Student: The target is glutamate--tRNA ligase from Alphaproteobacteria, possibly just one domain of it.

Target sequence: MTPVIEDAAFAAAALELLPETIDADAWSAWTSAVKDKTGAKGKGLFMPLRLILTGQAHGPDMAAMIPLIGRERMIQRLKGETA

Starting minibinder: SKHIEVLKDLLMVIQSYKNMPVKIEEVADDLIDDLEEAAEDPEVKDLAEFLIKIVKDALKETKKKGGSVKDLVKSLKKKVQPVLDYYEWLYQ

Structure prediction before any mutation:
């Protein structure tokens, strides 16, 4: 999967804040941290992360998906690397 | 259609707030801001304004019962899904 990154600074901030453990609570904790750091909110917060991690604007709930994607692939996609 | 995309985006954002440690008023404000931006496009302006009313009504209902973000999210999904179903039927 090739990630879609429209804002490299946002992706870098999101990577910096990525939790060490990608469990069932990681999506809400991570997105809350990214919101606090960047000031992004609503669609402007969640859609860029979905596009980076899945390459698609719609799909299953991200909270359920990111444990299946796994931390290592998430890191690679947040860096803009095909994974 | 642009209508379907507005509705799908809204439902995705609603679901993404479900477990976030924020106040219900902040969630509603963020959703209304997204919808006000959508309302700048004349094609979906009427839909966006209708959805803003849904968000305000759901917030008011949730506040009355002392509900949480999870309660607000449940209320919003219940109100918005039929609107999406209508547009999907219309544009099939």

Tutor: Every structure and outcome here is a computed prediction, not a laboratory measurement.

Student: Gain, loss or no change in predicted binding from Q15L/S16F?

Tutor: A large loss. Binder position 15 gives up its contact with target Asp61. Ser16 rested against target Phe46, and Phe16 also reaches Trp27 and Met62, so more hydrophobic contact is no guarantee. The ring may crowd this spot, though either swap could be responsible.

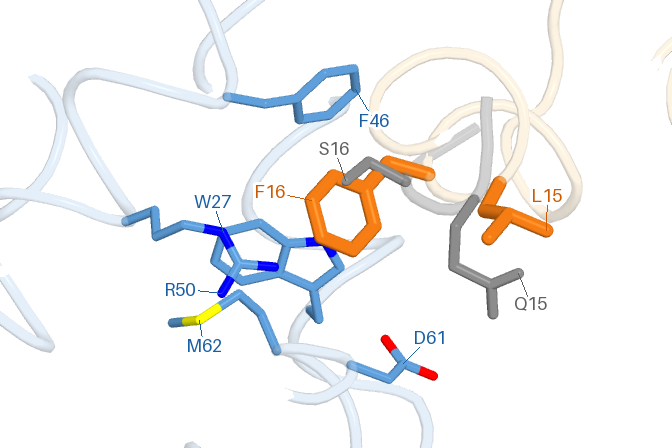
S16F and Q15L near target Trp27, Phe46, Asp61 and Met62, with old side chains gray, new ones orange and target residues blue. In every panel, a dashed line is a polar contact in that particular model; the discussion ignores those that don't recur across predictions.

Student: Is M12V/E26A expected to strengthen binding?

Tutor: No, predicted binding gets much weaker. Binder Met12, in the first helix, lies against target Phe46 and Met47, but the shorter valine reaches only Met47. In the second helix, Ala26 cannot keep glutamate's salt bridge to target Lys35.

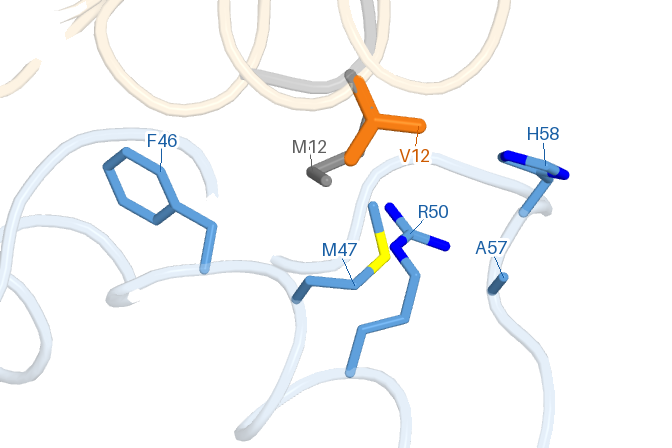
M12V with target Phe46, Met47 and Arg50.

Student: Assume Y17V/D33S were introduced. Is binding predicted to drop?

Tutor: Yes, it's predicted to drop. Binder Tyr17 hydrogen-bonds to the backbone of target Gly42 and covers Gly42 and Phe46, whereas valine retains only Phe46. Ser33, being uncharged, loses the salt bridge to target Lys41.

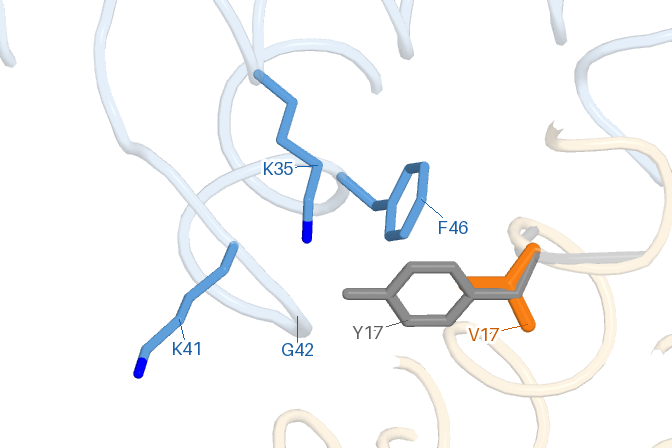
Y17V with target Gly42 and Phe46.

Student: With D30E/D34Y, is modelled binding tightened or loosened?

Tutor: Greatly loosened, by the look of it. Binder Glu30 preserves aspartate's contacts with target Lys35 and Lys41. Tyr34 still touches target Lys43, but loses the hydrogen bond to its backbone and the contact with Gly42. That suggests a small acid suits position 34, though neither swap is isolated.

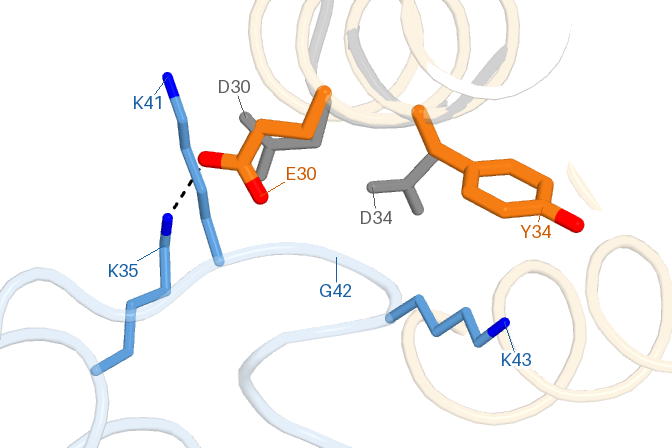
D30E and D34Y with target Lys35, Lys41, Gly42 and Lys43.

Student: If Y17I/E26P were adopted, would it be worth keeping?

Tutor: No, predicted binding declines sharply, and the mutant has no reliable placement on the target. Isoleucine lacks the hydroxyl binder Tyr17 can offer target Gly42, while proline removes an acid facing target Lys35 and may distort the second helix.

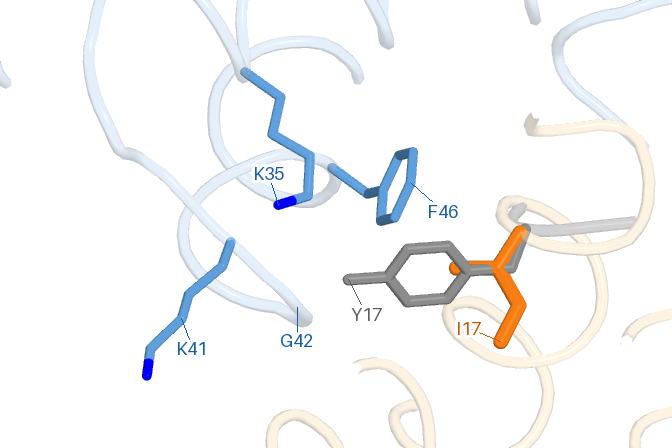
Y17I with target Lys35, Gly42 and Phe46.

Student: Is E26Y/D30E predicted to strengthen or weaken binding?

Tutor: Predicted to weaken it greatly. The binding arrangement is too uncertain to read contacts from. Both original binder acids pair with target Lys35, so replacing one with a bulky ring and lengthening the other may upset that pairing.

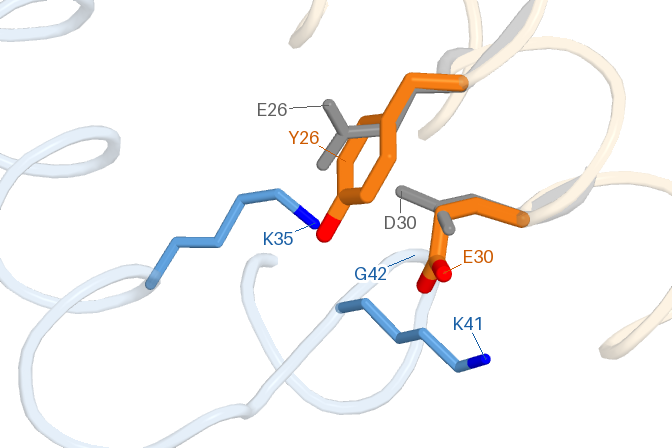
D30E and E26Y, overlaid on the earlier design's pose, with target Lys35 and Lys41.

Student: Gain, loss or no change from K8A/P21A?

Tutor: Essentially no predicted change. Binder Ala8 touches target His58 as lysine did. The loop's Pro21 contact with target Ser32 disappears, as does binder Glu5's hydrogen bond to His58, so both look dispensable. The starting design remains the running best.

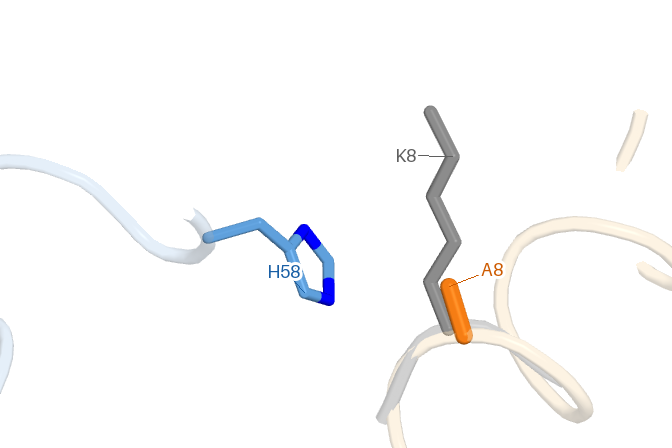
K8A with target His58.

Student: Does K8Q/S16G strengthen predicted binding?

Tutor: Yes, and this mutant becomes the running best. Binder Gln8 stays against target His58, although Glu5's hydrogen bond there goes. Gly16 only grazes target Trp27 and Phe46. The contacts don't explain the gain, but removing a side chain may let the helix settle better, which would fit the poor result with Phe16.

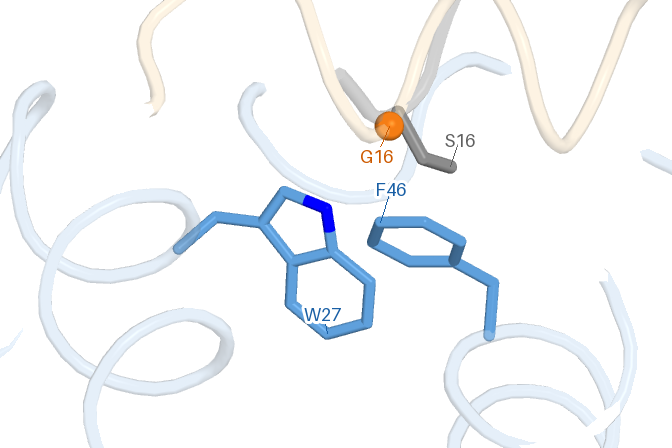
S16G with target Trp27 and Phe46.

Student: Assume M12Q/Y17N were added to that. Is binding predicted to drop?

Tutor: Yes, steeply, and no dependable complex emerges. In the running best, binder Met12 meets target Phe46, Met47 and Arg50, while Tyr17 covers Gly42 and Phe46. Polar amides at both positions probably match this largely hydrophobic patch poorly.

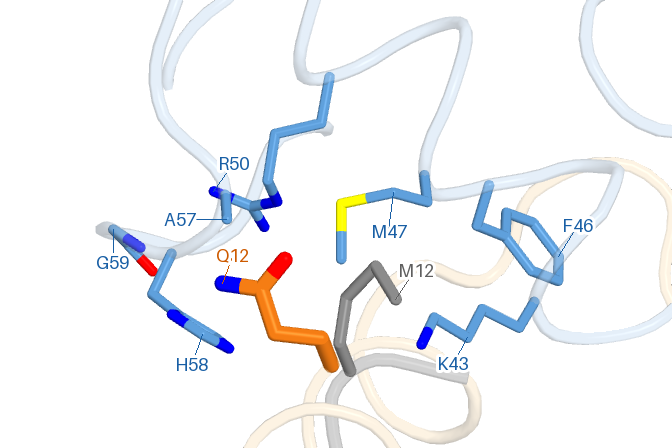
M12Q, overlaid on the earlier design's pose, with target Phe46, Met47 and Arg50.

Student: With Q8L/E26K, is predicted binding tightened or loosened?

Tutor: Loosened, it seems. Binder Leu8 maintains contact with target His58. Lys26, however, trades the salt bridge with target Lys35 for a positive charge near target Lys41, making repulsion a plausible cause.

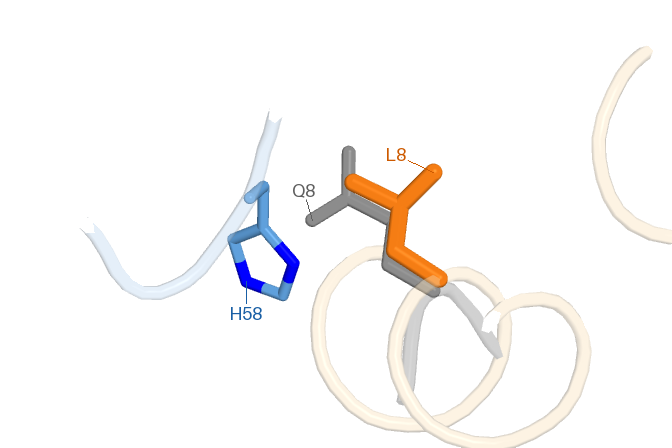
Q8L with target His58.

Student: Would Q8T/M12L be worth keeping?

Tutor: No, computed binding declines. Binder Leu12 touches the same target residues as methionine. Thr8 gains a hydrogen bond to target His58, while binder Asp9 loses its own. Branched leucine may fit less well than flexible methionine, but the contacts don't settle it.

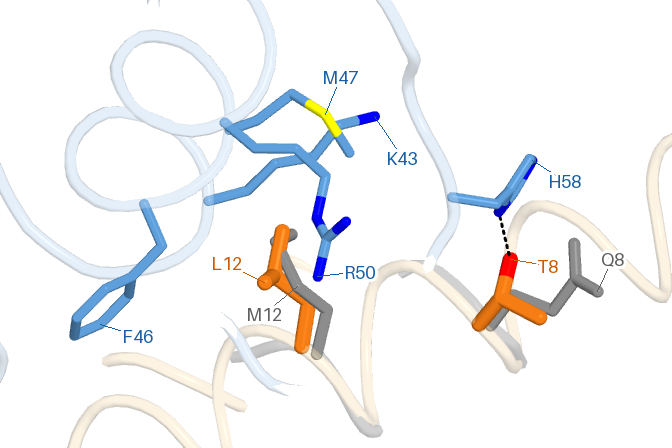
M12L and Q8T with target Phe46, Met47, Arg50 and His58.

Student: Is K18R/W89K predicted to strengthen or weaken binding?

Tutor: Predicted to strengthen it, so both swaps join the running best. Neither binder position, in the first and fourth helices respectively, contacts the target consistently before or after, and binder Met20 loses a contact with target Lys35. The interface offers no clear explanation.

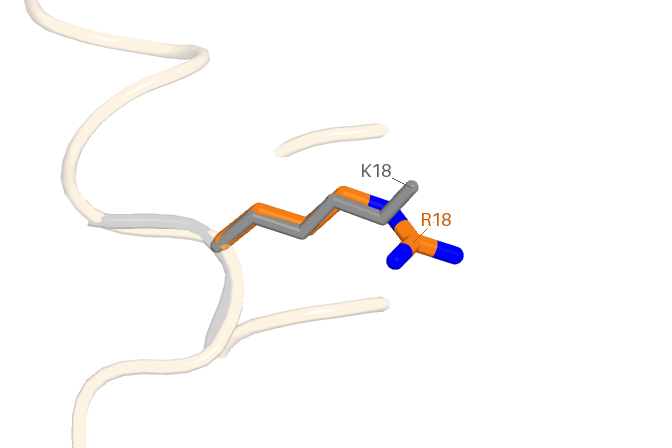
K18R, with no target residue near enough to draw.

Student: Gain, loss or no change from M20I/E26Q?

Tutor: No real change is predicted. In the binder's loop, Ile20 keeps target Ser32 and Phe46 but loses Thr31. Binder positions 26 and 30 both lose their salt bridges to target Lys35, while Arg18 gains one to target Asp61, perhaps compensating. So Glu26 is not indispensable.

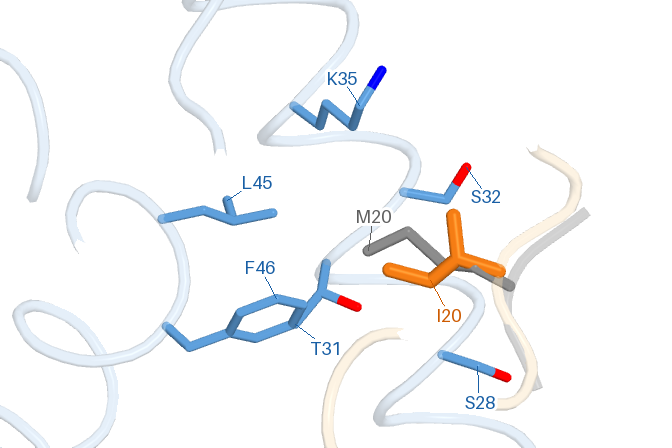
M20I with target Thr31, Ser32 and Phe46.

Student: Is L7P/V22I expected to strengthen binding?

Tutor: Yes, predicted binding strengthens, giving a new running best. Binder position 7 has no lasting target contact either way, and the loop's Ile22 newly brushes target Lys35. Binder Arg18 pairs with target Asp61 as Gln15 lets go of it. Proline usually disturbs helices, and might shift this one usefully, but that is conjecture.

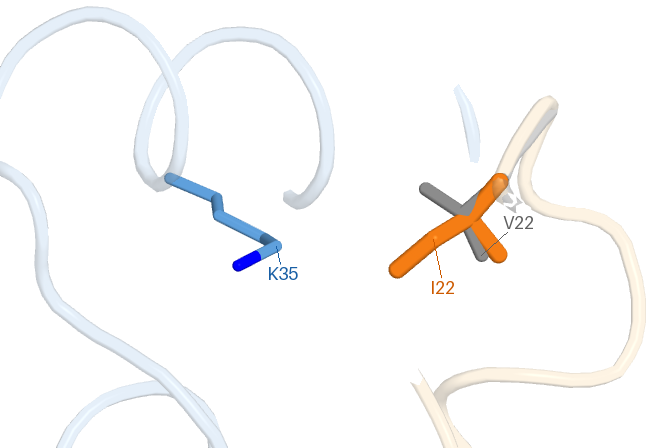
V22I with target Lys35.

Student: Assume M12Q/I22D were introduced. Is binding predicted to drop?

Tutor: Yes, predicted to drop. Binder Gln12 leaves target Phe46 and Met47 for Arg50 and His58, hydrogen-bonding to the backbone of Ala57 and Gly59. Asp22 forms a salt bridge with target Lys35, but binder Glu26 and Asp30 lose theirs. The new polar contacts apparently don't repay what they displace.

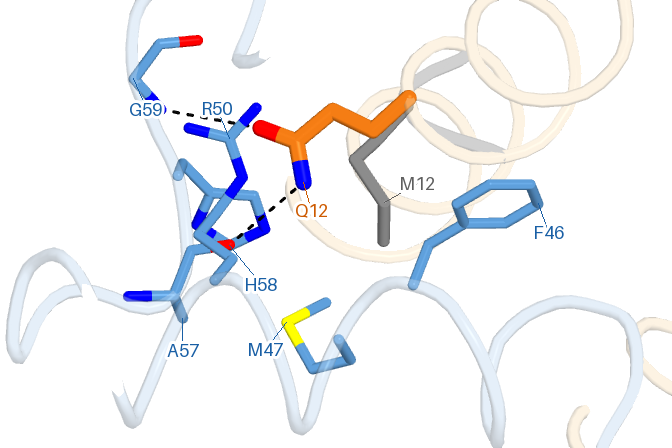
M12Q with target Phe46, Met47, Arg50, Ala57, His58 and Gly59.

Student: With Q8M/D33G, is modelled binding tightened or loosened?

Tutor: Seemingly neither. Binder Met8 still lies against target His58, without the hydrogen bond Gln8 makes in the running best. Gly33 drops the salt bridge to target Lys41, and binder Arg18 loses its bridge to Asp61 as Gln15 returns there. These links appear individually expendable.

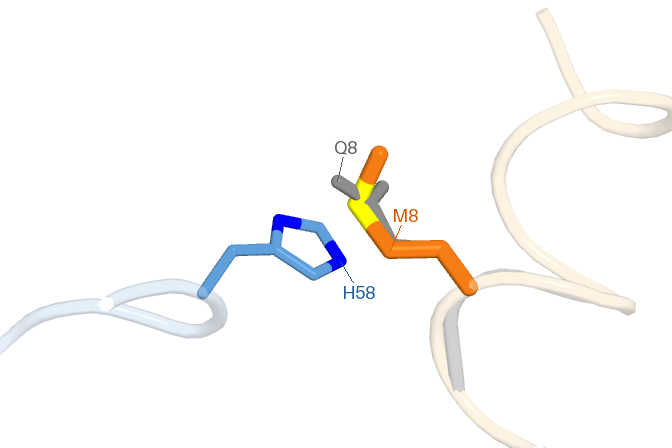
Q8M with target His58.

Student: Which design is best overall?

Tutor: The one carrying K8Q/S16G, K18R/W89K and L7P/V22I. Its predicted binding is far better than the starting design's, with a confidently modelled interface.

Final sequence: SKHIEVPQDLLMVIQGYRNMPIKIEEVADDLIDDLEEAAEDPEVKDLAEFLIKIVKDALKETKKKGGSVKDLVKSLKKKVQPVLDYYEKLYQ

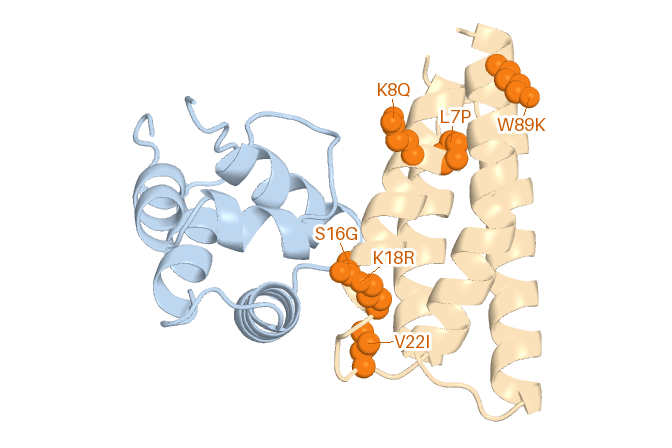
The final complex, with the target pale blue, the binder pale orange and side chains that differ from the start as orange spheres.

Student: What does this target want from a binder?

Tutor: The predictions favor hydrophobic coverage of target Phe46 by binder Met12, Val13, Tyr17 and Met20. Position 12 seems to want a long, flexible, nonpolar side chain that also reaches Met47, and position 17 an aromatic that hydrogen-bonds to Gly42's backbone. Every mutant replacing either fares worse, although always with a second swap.

Around that center, they favor acids facing the target's lysines: binder Asp9 and Asp34 at Lys43, Glu26 and Asp30 at Lys35, and Asp33 at Lys41. Some of these salt bridges can be spared. Binder position 8, beside target His58, tolerates several side chains, and Arg18 can pair with target Asp61.

They favor keeping binder position 16 tiny and avoiding bulky rings at 16, 26 and 34, positive charge or proline at 26, and small or polar replacements at 12 and 17. Extra contacts alone don't ensure better predicted binding.